Point mutations in a minibinder against the SPT6 S1 motif domain

The target is the S1 motif domain of transcription elongation factor SPT6 from Cryptococcus neoformans var. neoformans serotype D.

Target sequence: GLKVTATVRKAISARVFCQLESGLDAVLERDYVADEDQAPVTSCDEVFKPRQAIKGVVIMPEPARFQVRISTR

Starting binder sequence: SRLARIFERDPDAILREVRRVMRRRRVSARTAMFLVLAASGRALFRVFKAFVEEKGLSRLDLSKMSNEEFEAFLEEFIPEFRRAVERRRAAQ

Predicted structure:
């Protein structure tokens, strides 16, 4: 998949709201977050902080929401 | 990005790249355009978002377009992108 770098804008327990370098909005759902220490992440806001850079891949554009879904897996 | 430079020099390449992505990845024109937006620079995204808003199209309206309708929409967008690049250069 397309490799991207995203900047975290905000995280809640279930997902991370990001912006790609291009300016396009991106969402990282909890289920697509790479495991920490071989365990699933249970709360994204405990792991991701605003302004943090993350590397992921685009897994599904969502034109109806004007965004893309990304994964760190 | 390489795509950003290509599109600034030749805005018609936007639709060609969307069509190429559609063929390579077997995806709709909408999906291909959003992959192109994700891979390109800020200028393309900014002008595209402004163009959608100017046309008064909701996000739902974009989701209802056929490939042919979306490609025609891109044909209308390309001159706007060309004008935006020209305005930016004139302001420098």
């Amino acid at each position: 998949g397309l490799k991207v770098t995203a900047t975290v804008r905000k995280a809640i327990s279930a997902r991370v709201f990001c912006q790609l370098e291009s300016g396009l909005d991106a969402v990282l759902e909890r289920d697509y977050v790479a495991d920490e220490d071989q365990a699933p992440v249970t709360s994204c806001d405990e792991v991701f902080k605003p302004r943090q850079a993350i590397k992921g891949v685009v897994i599904m554009p969502e034109p109806a929401r004007f965004q893309v879904r990304i994964s760190t897996r | 990005s390489r795509l950003a430079r290509i599109f600034e020099r030749d805005p018609d390449a936007i639709l060609r790249e969307v069509r190429r992505v559609m063929r390579r990845r077997r995806v709709s024109a909408r999906t291909a355009m959003f992959l192109v937006l994700a891979a390109s620079g800020r200028a393309l995204f900014r002008v595209f978002k402004a163009f959608v808003e100017e046309k008064g199209l909701s996000r739902l309206d974009l989701s209802k377009m056929s490939n042919e309708e979306f490609e025609a929409f891109l044909e209308e967008f390309i001159p706007e992108f060309r004008r935006a690049v020209e305005r930016r250069r004139a302001a420098q």

Nothing here is measured experimentally: the structures and the effects on binding are all computational predictions.

1. The first candidate is S40V, in binder helix 3, where the serine only grazes target Ser22. There is reason to expect that this mutation makes binding much weaker. The model cannot place the variant on the target with confidence, so there are no contacts to explain the drop. Possibly a branched side chain does not fit here. Ser40 stays.

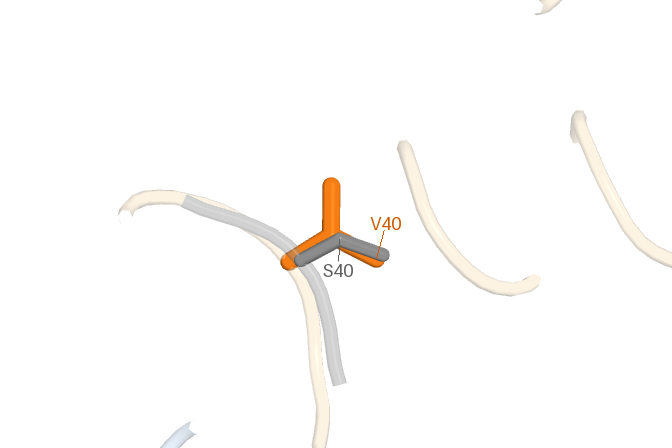
Close-up of S40V, with the old side chain gray and the new one orange; target residues, blue in close-ups, are too distant to appear here. Dashes in these pictures mark polar contacts in a single prediction; the text goes by what most predictions agree on, which may be fewer bonds.

2. T31S changes a helix 3 threonine that rests against target Pro61. Predicted affinity rises sharply relative to the starting design. Serine keeps the proline contact, and binder Leu35 now reaches target Val58. Removing the threonine's methyl branch may let the helix settle more comfortably against the target. T31S is carried forward.

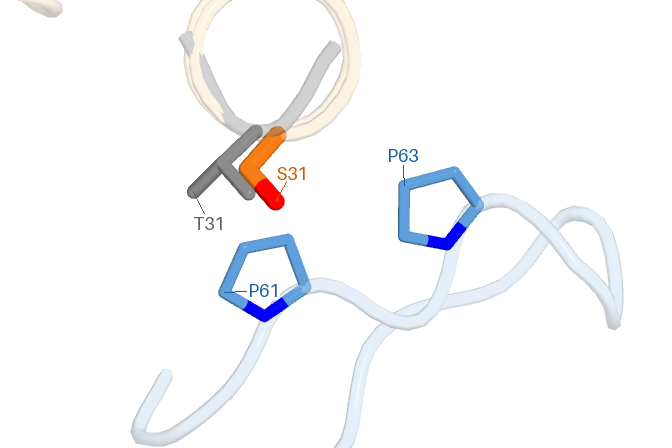
T31S, shown with target Pro61 and Pro63.

3. R30S replaces the neighboring arginine, which lies against target Pro63. Predicted binding goes up. Ser30 still meets that proline. Elsewhere, binder Phe45 picks up target Ser22 and binder Ser63 picks up target Pro63, while binder Leu35 loses target Val58. The arginine's length or charge may be a burden at a contact that a small neutral residue can make. R30S joins T31S in the best design so far.

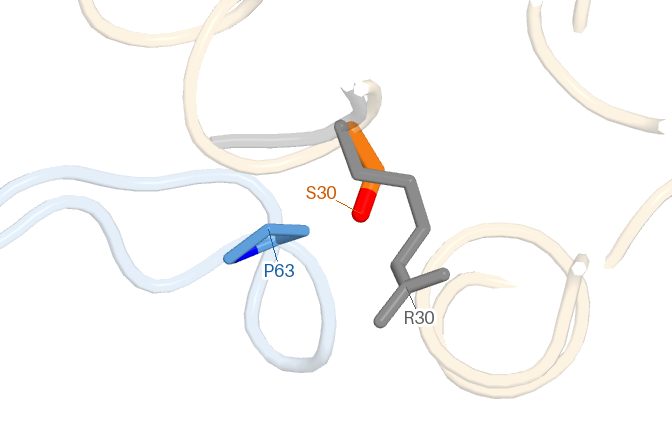
R30S beside target Pro63.

4. R59W alters a helix 5 arginine that runs alongside target Arg65 and Phe66. From what the model says, it likely diminishes binding greatly. No reliable bound arrangement emerges, so the cause is uncertain, but a broad, rigid indole may not fit where a flexible arginine does. The binder keeps Arg59.

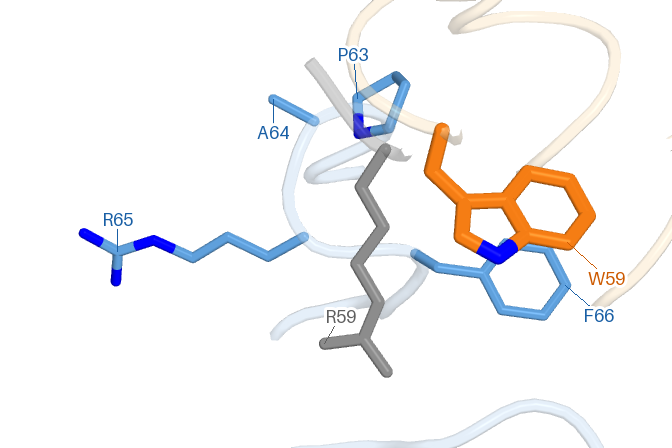
R59W with target Pro63, Ala64, Arg65 and Phe66.

5. S30Q returns to the binder serine that touches target Pro63. Computed affinity is roughly maintained. Glutamine makes the same contact, which suggests that the position accepts neutral polar side chains of different lengths. Ser30 is retained.

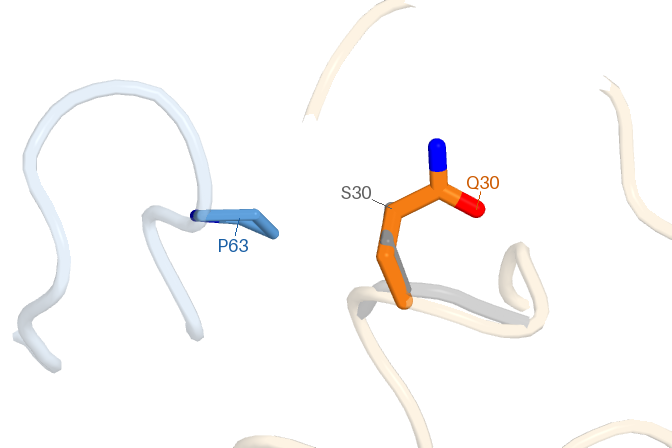
S30Q next to target Pro63.

6. S31V replaces the serine lying against target Pro61. There is reason to expect weaker binding from this candidate. Valine touches both Pro61 and Pro63 of the target, and binder Leu35 regains target Val58, yet the extra contacts do not pay off. Valine, like the original threonine, branches at the beta carbon, and bulk so close to the backbone probably suits this stretch of helix poorly. Ser31 stays.

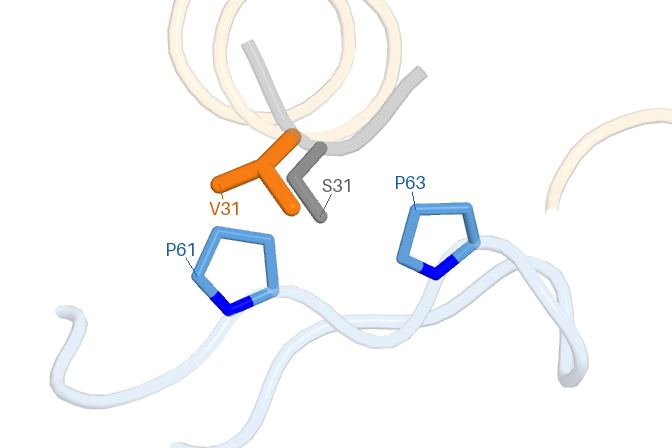
S31V with target Pro61 and Pro63.

7. F45T changes a helix 4 phenylalanine that contacts target Ser22, Gly23, Leu24 and Phe66. Relative to the best design so far, modelled affinity rises. Threonine gives up Phe66, stays against Gly23 and Leu24, and hydrogen bonds to the backbone of Ser22. The backbones of binder Ala38 and Arg42 also gain hydrogen bonds to that serine, and binder Leu37 now meets target Leu24. A plausible reading is that the ring holds the binder slightly off this target loop, whereas a small hydroxyl-bearing residue lets several polar groups pair up. F45T is carried forward with R30S/T31S.

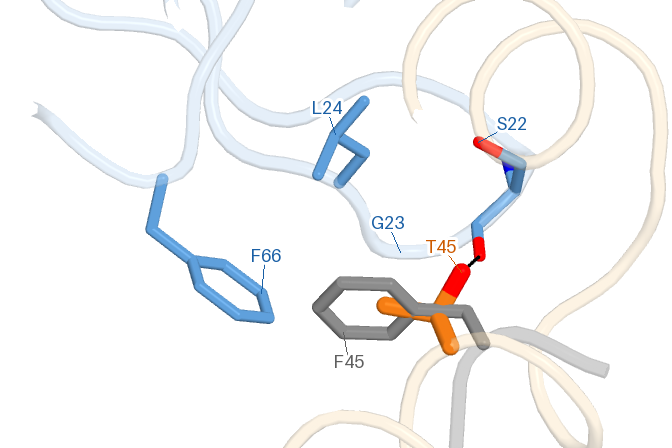
F45T among target Ser22, Gly23, Leu24 and Phe66.

8. G41S adds a side chain in the loop between binder helices 3 and 4, where glycine makes only glancing contact with target Ser22. Predicted binding stays put. The new serine is just as peripheral, which probably explains the indifference. Farther off, target Phe66 gains binder Val52 as a partner and loses binder Arg59. Gly41 remains.

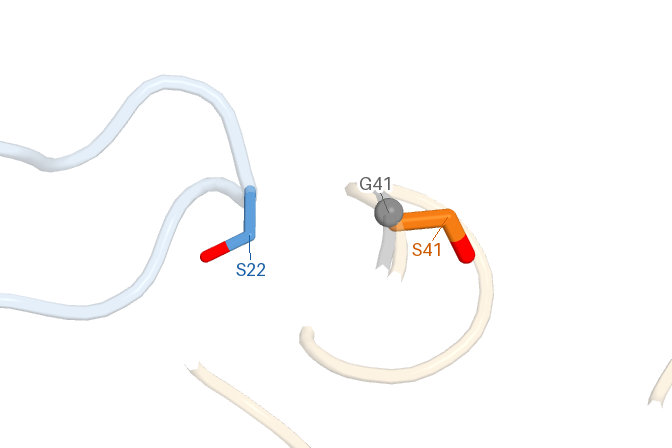
G41S near target Ser22.

9. R42Q mutates a helix 4 arginine that hydrogen bonds to the backbone of target Glu21, pairs backbone to backbone with target Ser22, and leans on that serine and the adjacent Gly23. Going by the model, the mutation likely has little effect on binding. Glutamine preserves both hydrogen bonds and drops only the Gly23 contact, so the positive charge seems dispensable. The binder keeps Arg42.

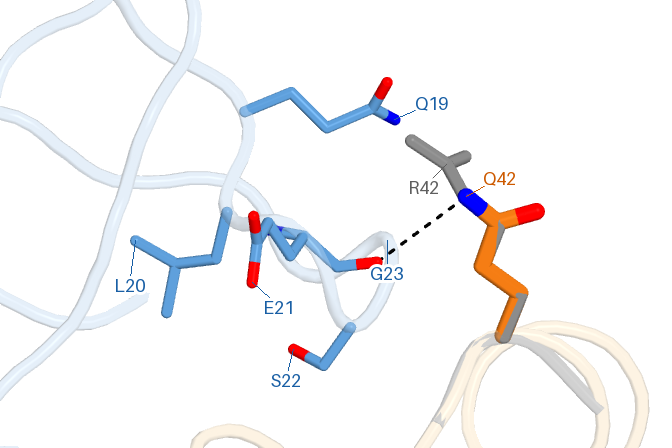
R42Q with the target stretch from Gln19 to Gly23.

10. A38I enlarges a helix 3 alanine whose backbone hydrogen bonds to target Ser22. Computed affinity worsens greatly. Isoleucine reaches a hydrophobic cluster of target Leu2, Leu20, Leu24, Val58 and Val68, which looks attractive. However, binder residues 37, 38 and 42 all lose their backbone hydrogen bonds to target Ser22, and binder Ala39 leaves target Leu2. The added bulk probably props the interface open, costing more than the new packing returns. Ala38 stays.

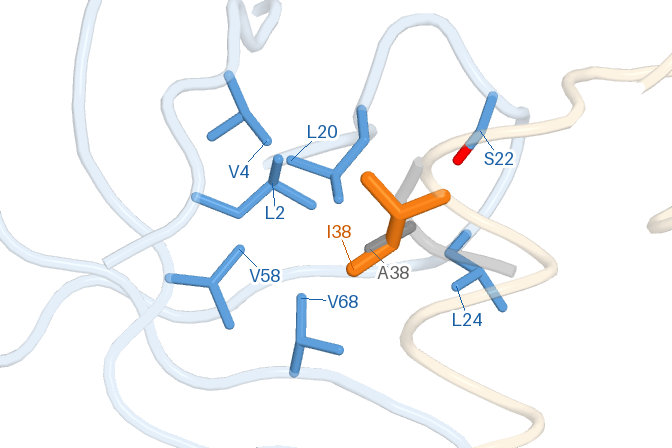
A38I with target Leu2, Val4, Leu20, Ser22, Leu24, Val58 and Val68.

11. S31N puts an amide in place of the binder serine against target Pro61. We can expect binding to be neither notably stronger nor weaker. Asparagine holds the same contact, and binder Val52 comes against target Phe66. Since asparagine is larger than serine but has no beta branch, this supports the idea that shape near the backbone matters more than size here. Ser31 is retained.

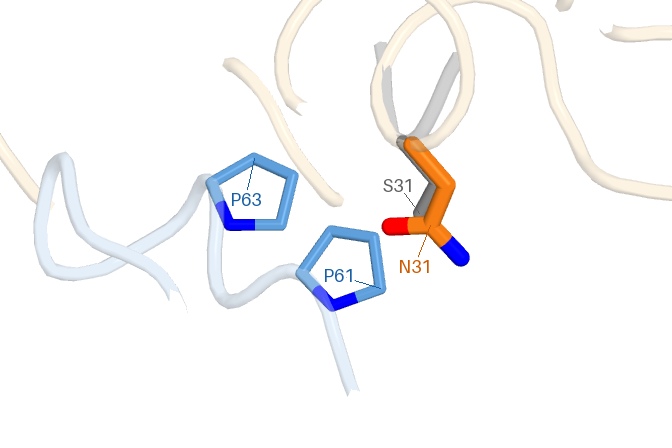
S31N alongside target Pro61 and Pro63.

12. A39Q lengthens a helix 3 alanine that touches target Leu2. For this variant, predicted affinity stays about level. Glutamine keeps that contact and adds a hydrogen bond to the backbone of target Lys3. The bond may only repay the cost of ordering a flexible side chain and displacing water. Ala39 remains.

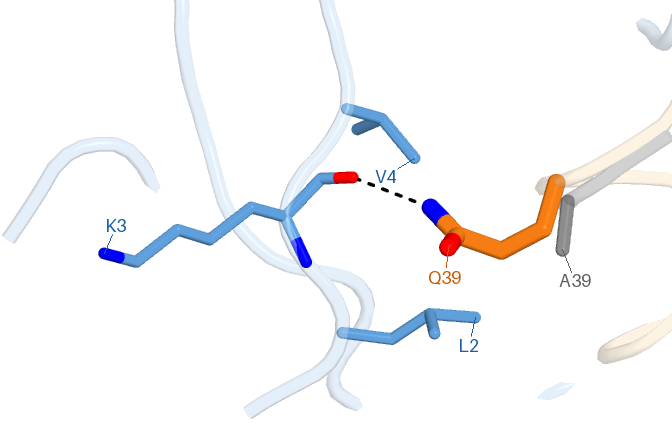
A39Q with target Leu2, Lys3 and Val4.

13. S63E changes a helix 5 serine that sits against target Ala64. Modelled binding hardly moves. Glutamate keeps the contact and hydrogen bonds to that alanine's backbone, while binder Val52 meets target Phe66. Water is already a good partner for a carboxylate, so the new bond probably brings little net gain. The binder keeps Ser63.

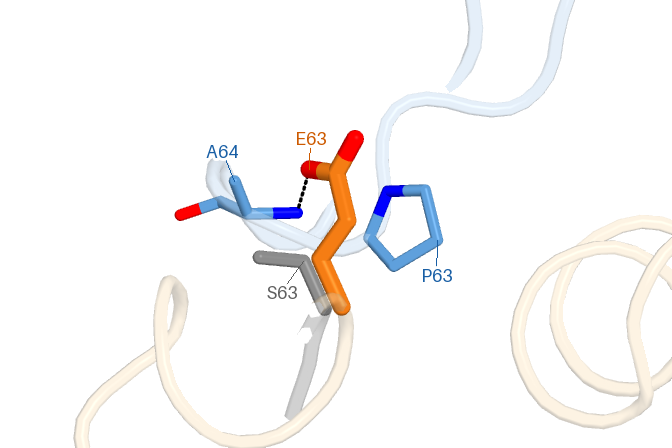
S63E beside target Pro63 and Ala64.

14. A38K revisits the binder alanine whose backbone bonds to target Ser22. From what the model says, this likely diminishes binding severely. The variant has no trustworthy bound structure, but in the earlier arrangement the lysine would sit among mostly hydrophobic target residues. Excess bulk is a likely problem, as with isoleucine, and burying a charge would add to it. Ala38 stays.

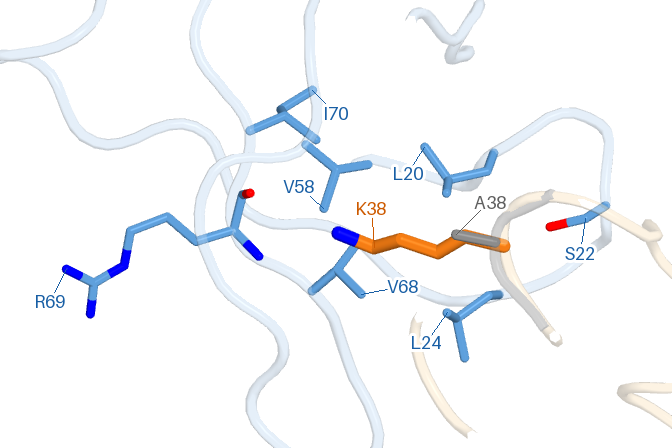
The A38K variant laid onto the earlier design's pose, with target Leu20, Ser22, Leu24, Val58, Val68, Arg69 and Ile70.

15. L37P replaces a helix 3 leucine that touches target Leu24 and hydrogen bonds through its backbone to target Ser22. Predicted affinity is much worse. Proline retains the hydrogen bond but loses Leu24, and binder Ala38 loses its own bond to target Ser22. Proline lacks the amide hydrogen that helices rely on, so it may distort this turn. Leu37 is retained.

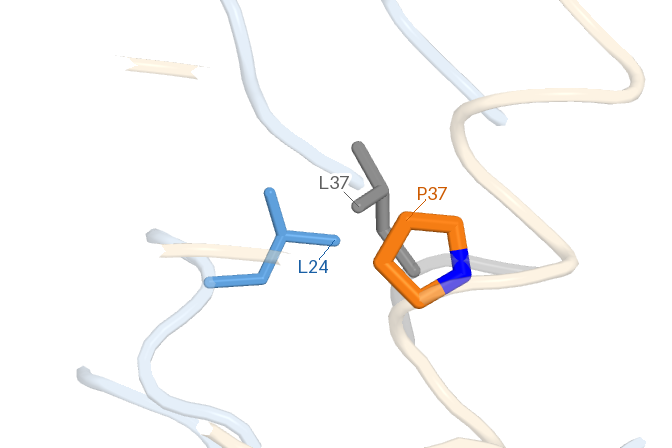
L37P next to target Leu24.

16. L37Y swaps the same leucine, with its contacts to target Ser22 and Leu24, for an aromatic residue. There is reason to expect far weaker binding. Tyrosine keeps both contacts and adds target Phe66, but the bond from binder Ala38 to target Ser22 disappears again. The larger ring probably nudges the end of helix 3 out of position. Leu37 stays.

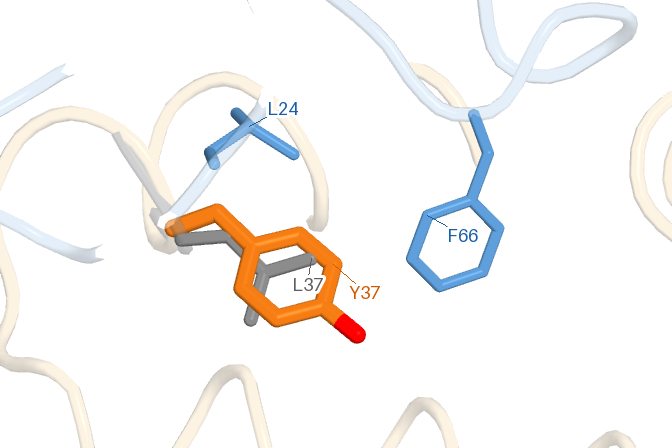
L37Y with target Leu24 and Phe66.

The best design overall is candidate 7, R30S/T31S/F45T, which is predicted to bind much more strongly than the start and has a confidently modelled interface.

Final sequence: SRLARIFERDPDAILREVRRVMRRRRVSASSAMFLVLAASGRALTRVFKAFVEEKGLSRLDLSKMSNEEFEAFLEEFIPEFRRAVERRRAAQ

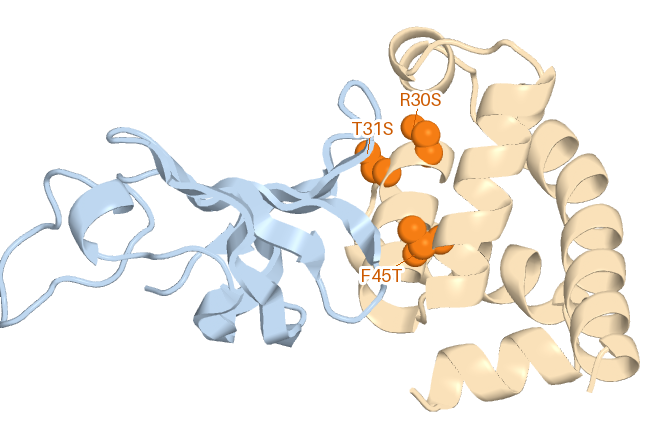
The whole final complex, with the target pale blue, the binder pale orange and the side chains that differ from the start as orange spheres.

The predictions favor a binder that fits closely around the target loop at Glu21 and Ser22, with hydrogen bonds from the backbones of binder residues 37, 38 and 42 and from Thr45. That fit goes with leucine at 37, a small alanine at 38 and threonine rather than phenylalanine at 45, while 42 takes arginine or glutamine. Against target Pro61 and Pro63, the preference is for neutral polar residues at binder positions 30 and 31, with no beta branch at 31.

Hydrophobic contacts complete the modelled interface. Binder Phe34 spans target Leu24, Pro63 and Phe66, binder Leu35 meets target Pro61, and binder Phe48, Lys49, Arg59 and Leu62 gather around target Phe66. Of these, only Arg59 is varied here, so the importance of the others is inferred from the structure alone.

The predictions argue against valine at binder position 40, tryptophan at 59, bulk at 38, and proline or tyrosine at 37. Extra hydrogen bonds from positions 39 and 63 bring no clear predicted benefit, and added hydrophobic contact is a poor trade when it comes with the loss of hydrogen bonds to target Ser22.